# Fitting a minibinder to CbiX

The surface this binder covers on the cobalamin biosynthesis protein CbiX, from unclassified Candidatus Omnitrophota, centres on a β-strand and a neighbouring helix. The 69-residue binder pairs its first strand with that target strand.

Target sequence: MKHFLVVSHGSRSPKTKQEMTALVAKLKEKVRSGQVSYAFLEIESPSIPQAVDNSVKEGAAEIVLVLNFLNPGRHVDEDVPRIVQEAQKKYPKVSFRITQPVGQHSKIVDLFLDMM

Starting binder: GGIIVDDGRDGDLHYFRWIPVDPAEPPFRFRFDARTGRLEQLTPRRTRLAREGFRAIRRFIRRDPELMQ

All structures and binding effects here are computed, not measured. Each mutant is made from the template, the best design so far. Mutated residues belong to the binder, and the residues they touch belong to the target.

## 1. Positions 4 and 22

Problem: I4 pairs its backbone with target F96 and I98 and rests against R97, while D22 grazes Q85. What follows from I to R at position 4 and D to T at position 22?

Solution: Predicted binding is reduced, and no reliable pose emerges. The two mutations' effects cannot be separated here.

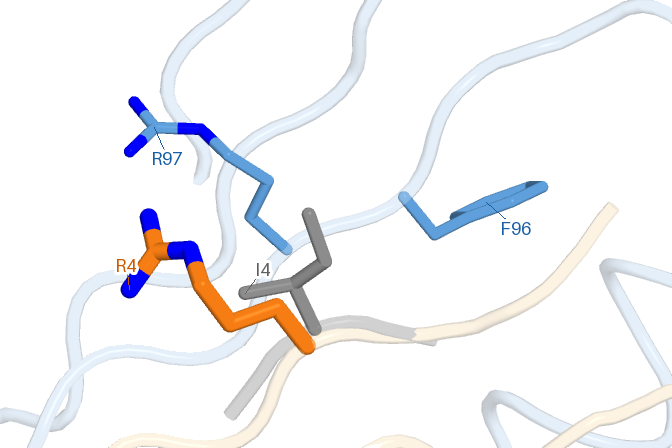
I to R at position 4 near F96 and R97, with the old side chain gray, the new orange and target residues blue. These views use one predicted model apiece and draw its polar contacts as dashes; the discussion ignores those that don't recur across predictions.

## 2. Positions 21 and 63

Problem: V21 lies against target Q88 and K89, and R63 brushes E62. How do V to Q at position 21 and R to K at position 63 fare?

Solution: Predicted binding is essentially unchanged. Q21 only skims Q88 and P92, K63 has no lasting contact, and binder I4 loses F96 and R97. A new backbone hydrogen bond from binder G2 to Q88 may compensate.

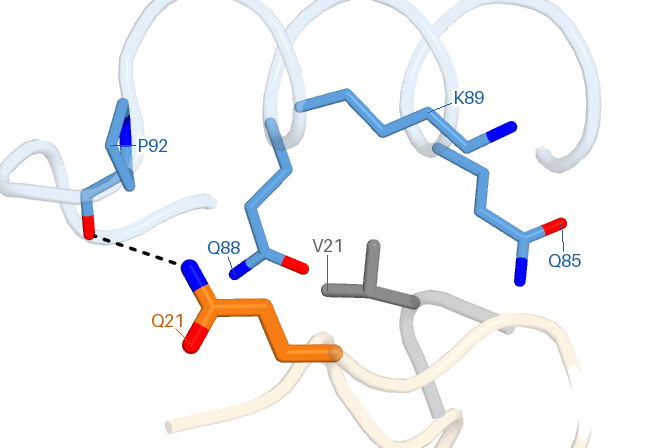
V to Q at position 21, with target Q88, K89 and P92.

## 3. Positions 3 and 19

Problem: I3 nestles among target V84, Q85, Q88, F96 and I98, and I19 meets Q85. What about I to Q at position 3 with I to H at position 19?

Solution: The mutant scores far below the template and cannot be placed reliably. Polar glutamine may suit the largely hydrophobic pocket poorly, though H19 could contribute.

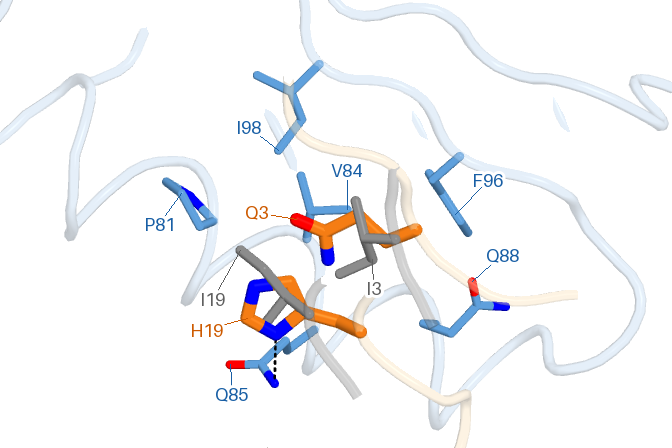
Mutations to Q3 and H19, with target V84, Q85 and F96.

## 4. Positions 19 and 21

Problem: I19 and V21 cover Q85, Q88 and K89 on the target helix. What do I to A at position 19 and V to L at position 21 do?

Solution: The mutant is predicted to bind worse, with an uncertain pose. Shrinking one side chain and lengthening the other may spoil the fit.

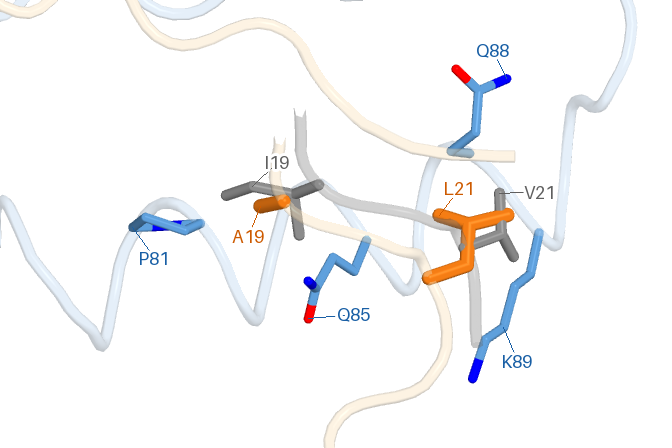
Mutations to A19 and L21, beside target Q85, Q88 and K89.

## 5. Positions 8 and 21

Problem: G8 grazes target Q100, and V21 contacts Q88 and K89. How does binding respond to G to H at position 8 and V to Y at position 21?

Solution: Predicted binding is reduced, and the binder's placement is unclear. Either new ring might be hard to accommodate.

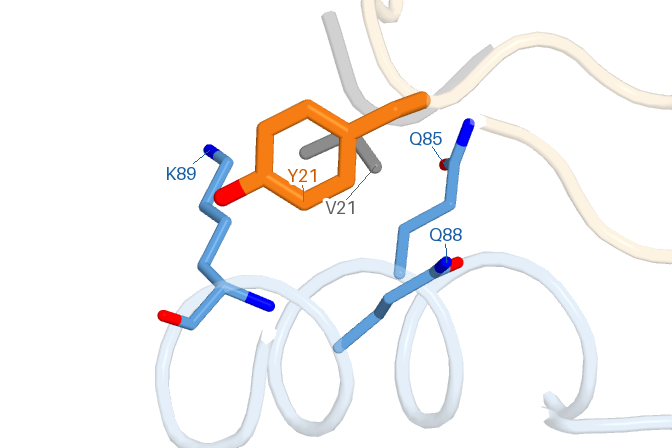
V to Y at position 21, near target Q88 and K89.

## 6. Position 4

Problem: I4 sits in the paired strand, against target R97. What does I to R at position 4 do alone?

Solution: It scores below the template, without a dependable pose, so this mutation could account for mutant 1. Long, positive arginine probably suits a strand beside R97 less than compact, β-branched isoleucine.

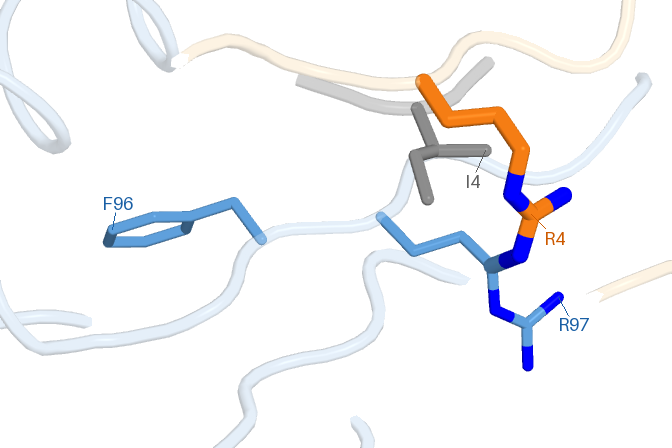
I to R at position 4, beside target F96 and R97.

## 7. Positions 3 and 9

Problem: I3 fills the pocket between the target's helix and strand, while R9 skims Q100 and S106. What comes of I to K at position 3 and R to M at position 9?

Solution: Predicted binding is sharply reduced, and no convincing complex forms. Burying lysine's charge is a plausible cost, although that mutation is not isolated.

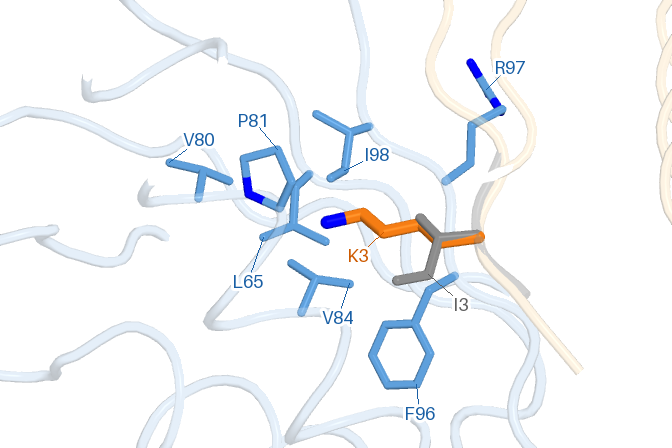
I to K at position 3, laid onto the template's pose near target V84, F96 and I98.

## 8. Position 9

Problem: R9, in the first strand, only just reaches target Q100 and S106. Does R to Y at position 9 matter?

Solution: The mutant scores about level with the template. Y9 leans on S106 and hydrogen-bonds to its backbone, but these added contacts bring no evident gain.

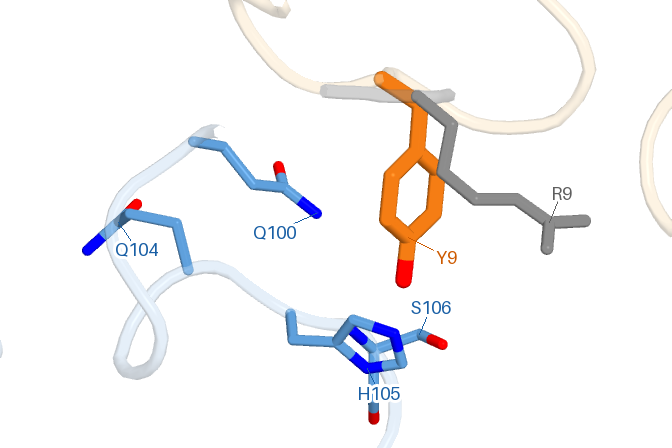
R to Y at position 9, with target Q100 and S106.

## 9. Positions 3 and 17

Problem: I3 occupies the pocket, and R17 in the second strand brushes target D77. How do I to L at position 3 and R to G at position 17 fare?

Solution: This mutant is predicted to bind worse and has no reliable pose. Leucine is still hydrophobic, so shape may matter, or glycine may loosen the binder's sheet.

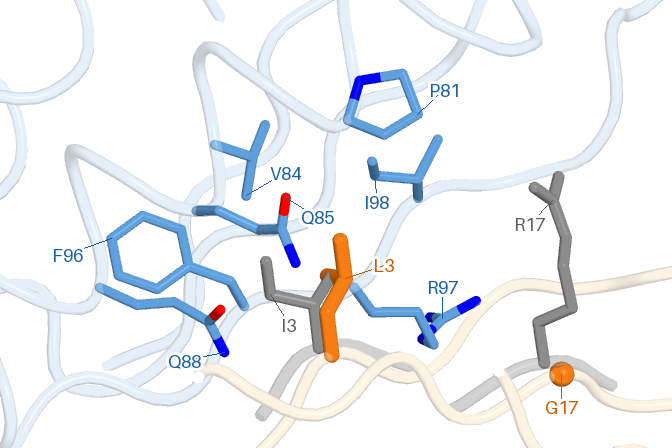
Mutations to L3 and G17, with target P81, V84 and F96.

## 10. Position 64

Problem: Loop residue D64 makes no lasting target contact. What does D to H at position 64 do?

Solution: Predicted binding is improved, and this mutant becomes the template. H64 lightly touches target K2, which hardly explains the gain.

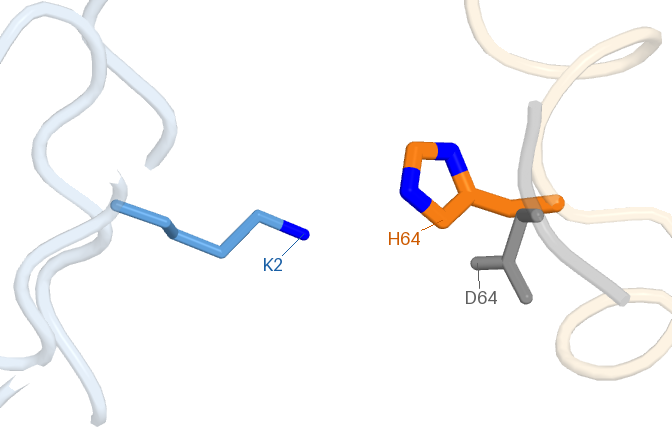
D to H at position 64, near target K2.

## 11. Positions 8 and 17

Problem: G8 and R17 graze target Q100 and D77, respectively. What follows from G to H at position 8 and R to Y at position 17?

Solution: The pair scores below the template. H8 still grazes Q100, and Y17 brushes P81 instead of D77. Such faint contacts leave the loss unexplained.

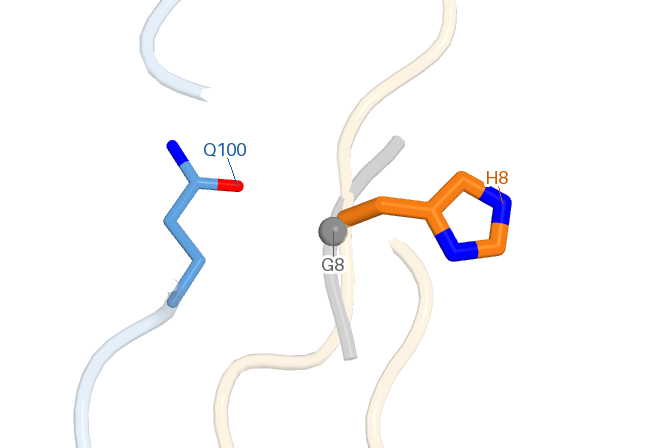
G to H at position 8, beside target Q100.

## 12. Positions 3 and 20

Problem: I3 sits in the pocket, and the backbone of P20 hydrogen-bonds to target Q85. What about I to S at position 3 with P to K at position 20?

Solution: The mutant is predicted to bind far worse, with its pose unresolved. Small, polar serine probably gives up hydrophobic packing, and losing proline may add flexibility.

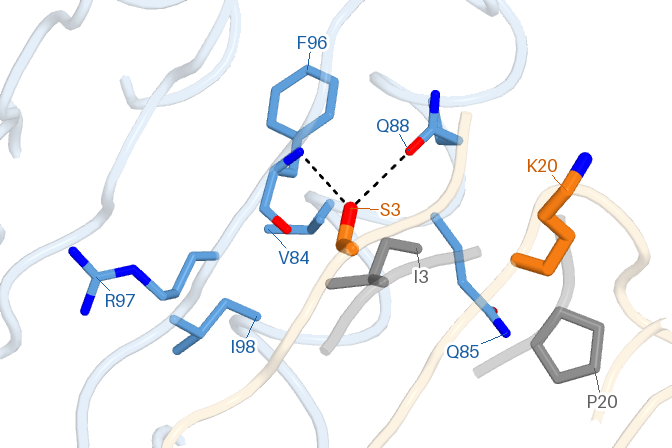
Mutations to S3 and K20, with target V84, Q85 and F96.

## 13. Positions 1 and 3

Problem: G1 has no stable partner, while I3 touches target V84, Q85, Q88, F96 and I98. What do G to S at position 1 and I to V at position 3 do?

Solution: The mutant scores above the template and replaces it. S1 skims Q88 and P92, and V3 keeps every pocket contact except Q85. Valine, hydrophobic and β-branched like isoleucine, may fit more neatly, but S1 could share the credit.

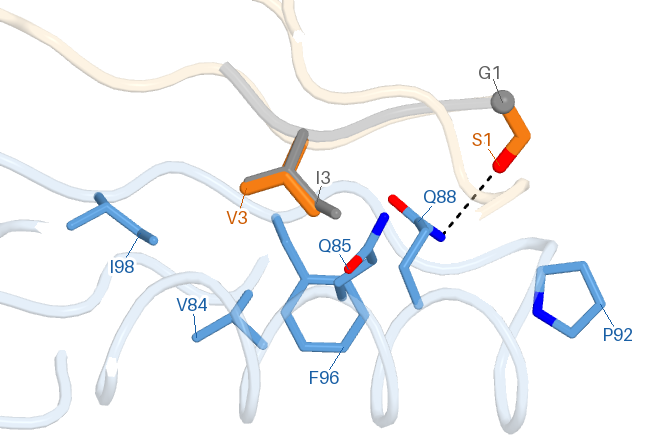
Mutations to S1 and V3, with target V84, Q88, P92 and F96.

## 14. Positions 4 and 60

Problem: I4 and the helix residue F60 both press against target R97. How do I to Y at position 4 and F to Q at position 60 fare?

Solution: Predicted binding is greatly reduced. Y4 keeps the old contacts, but Q60 merely brushes E62, S95 and R97. Binder V3 loses F96, although binder R17 gains a hydrogen bond to the D77 backbone. Poorer packing around R97 may be responsible.

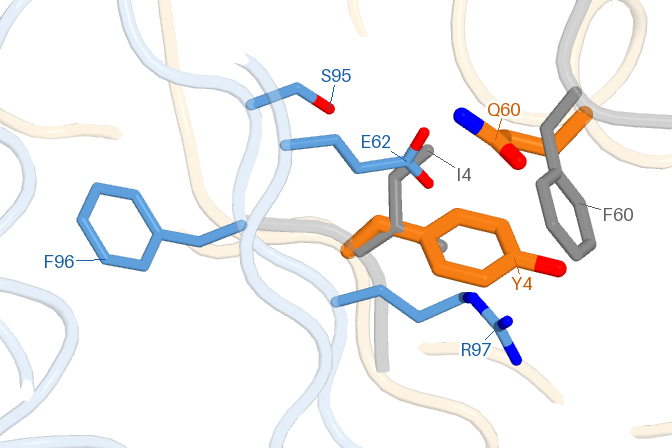
Mutations to Y4 and Q60, with target E62, F96 and R97.

## 15. Position 4

Problem: I4 bonds to the backbone of target F96 and I98. What comes of I to W at position 4?

Solution: It scores far below the template. W4 retains R97 and I98 but loses the F96 hydrogen bond, suggesting that this strand position accommodates large side chains poorly.

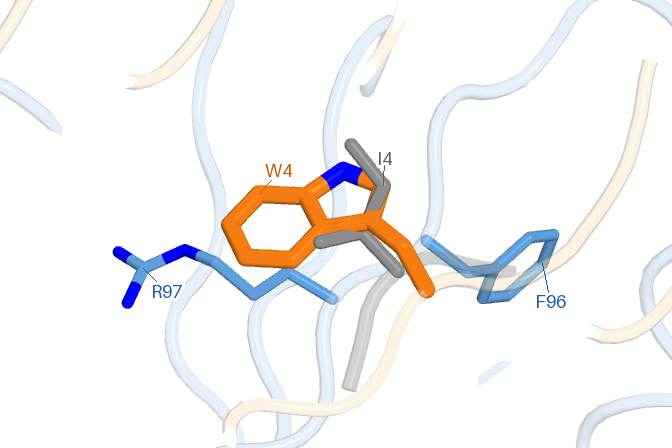
I to W at position 4, beside target F96 and R97.

## 16. Positions 23 and 60

Problem: Loop residue P23 grazes target Q85, and F60 rests on R97. What follows from P to D at position 23 and F to M at position 60?

Solution: The mutant is predicted to bind better and becomes the template. D23 hydrogen-bonds to Q85 and forms a salt bridge with K89, perhaps outweighing repulsion from nearby E86. M60 stays against R97, and binder H64 gains a hydrogen bond to E62. Either mutation could drive the gain.

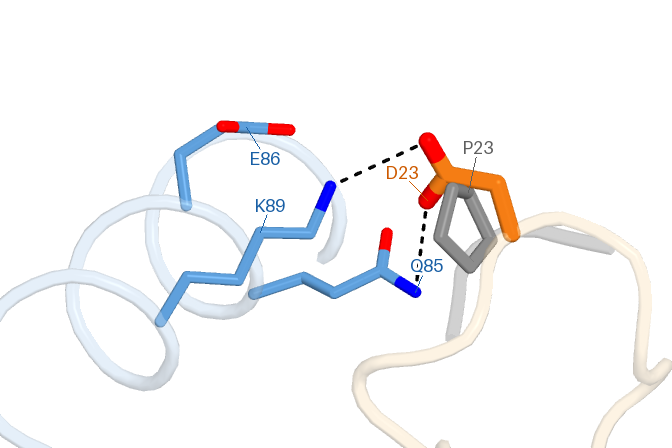
P to D at position 23, with target Q85, E86 and K89.

## 17. Positions 6 and 60

Problem: D6 pairs with the backbone of target I98 and Q100 and touches T99, while M60 contacts R97. What about D to N at position 6 with M to Y at position 60?

Solution: Predicted binding is much reduced. N6 keeps its contacts, Y60 adds a hydrogen bond to R97, and binder R17 bonds to the D77 backbone. However, binder H64 loses hydrogen bonds to K2 and E62, possibly because a polar group at position 60 disturbs that region.

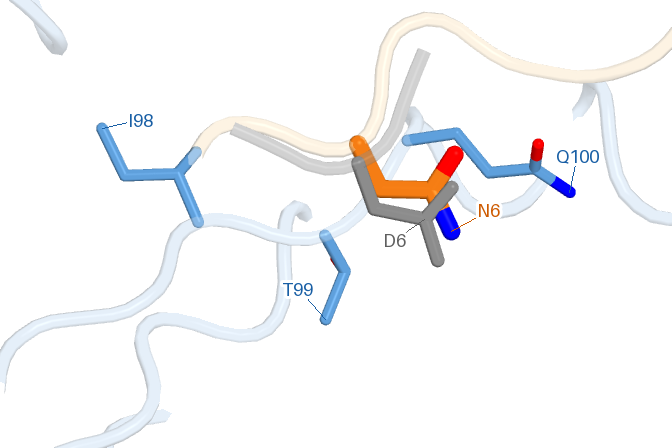
D to N at position 6, along target I98, T99 and Q100.

## 18. Positions 6 and 9

Problem: D6 runs alongside target I98, T99 and Q100, and R9 skims Q100. What do D to E at position 6 and R to L at position 9 do?

Solution: Predicted binding is about unchanged. E6 gains a salt bridge with R97 but loses the backbone bond to Q100, perhaps an even trade. L9 still skims Q100.

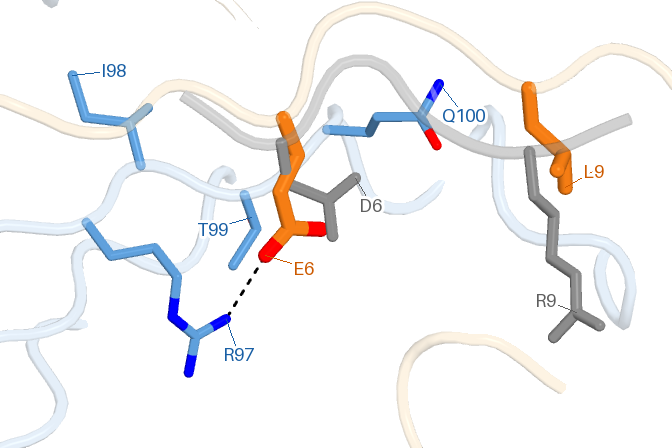
Mutations to E6 and L9, with target R97 and Q100.

## 19. Position 52

Problem: Helix residue E52 has no persistent target contact. Does E to L at position 52 matter?

Solution: The mutant scores about the same as the template, probably because L52 also stays clear of the target.

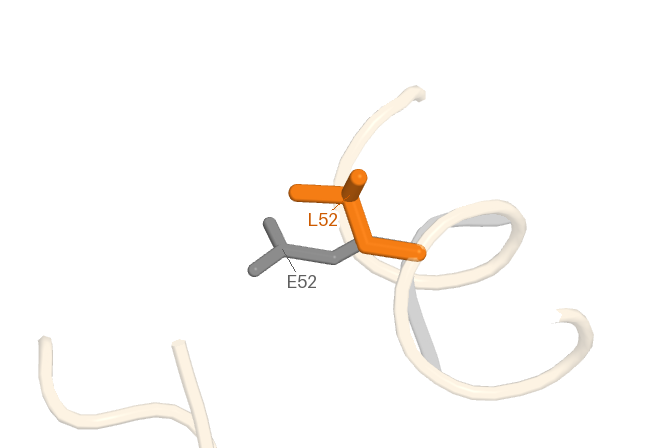
E to L at position 52, with no target residue close enough to draw.

## What this target wants

The best design is mutant 16, which is predicted to bind far better than the start. It carries forward S1, V3, D23, M60 and H64.

Final binder: SGVIVDDGRDGDLHYFRWIPVDDAEPPFRFRFDARTGRLEQLTPRRTRLAREGFRAIRRMIRRHPELMQ

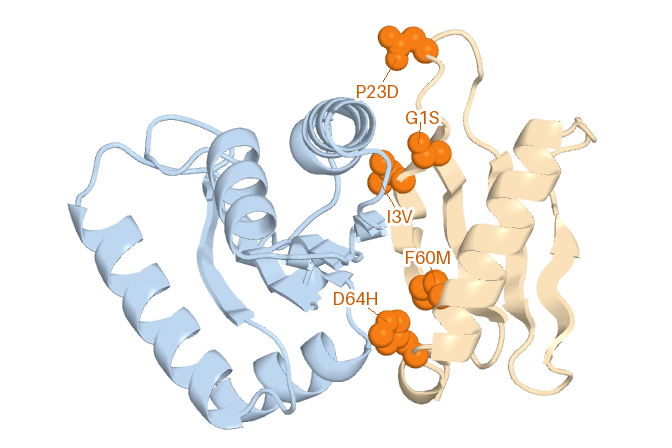
The final complex, with the target pale blue, the binder pale orange and mutated side chains as orange spheres.

The predictions favor a binder strand whose positions 4 and 6 pair with the backbone of target F96, I98 and Q100. They prefer compact, β-branched hydrophobic side chains there: valine at position 3 in the pocket, and isoleucine at position 4 against target R97.

Along the target helix, the favored design keeps binder I19, P20 and V21 and places an acid at position 23 near target Q85 and K89. Across the strand, it sets methionine at position 60 against target R97 and histidine at position 64 within hydrogen-bonding reach of target K2 and E62.

The predictions argue against arginine or large aromatics at position 4. Polar or charged residues at position 3, polar residues at position 60 and histidine at position 8 also look unfavorable, though that evidence comes only from paired mutations.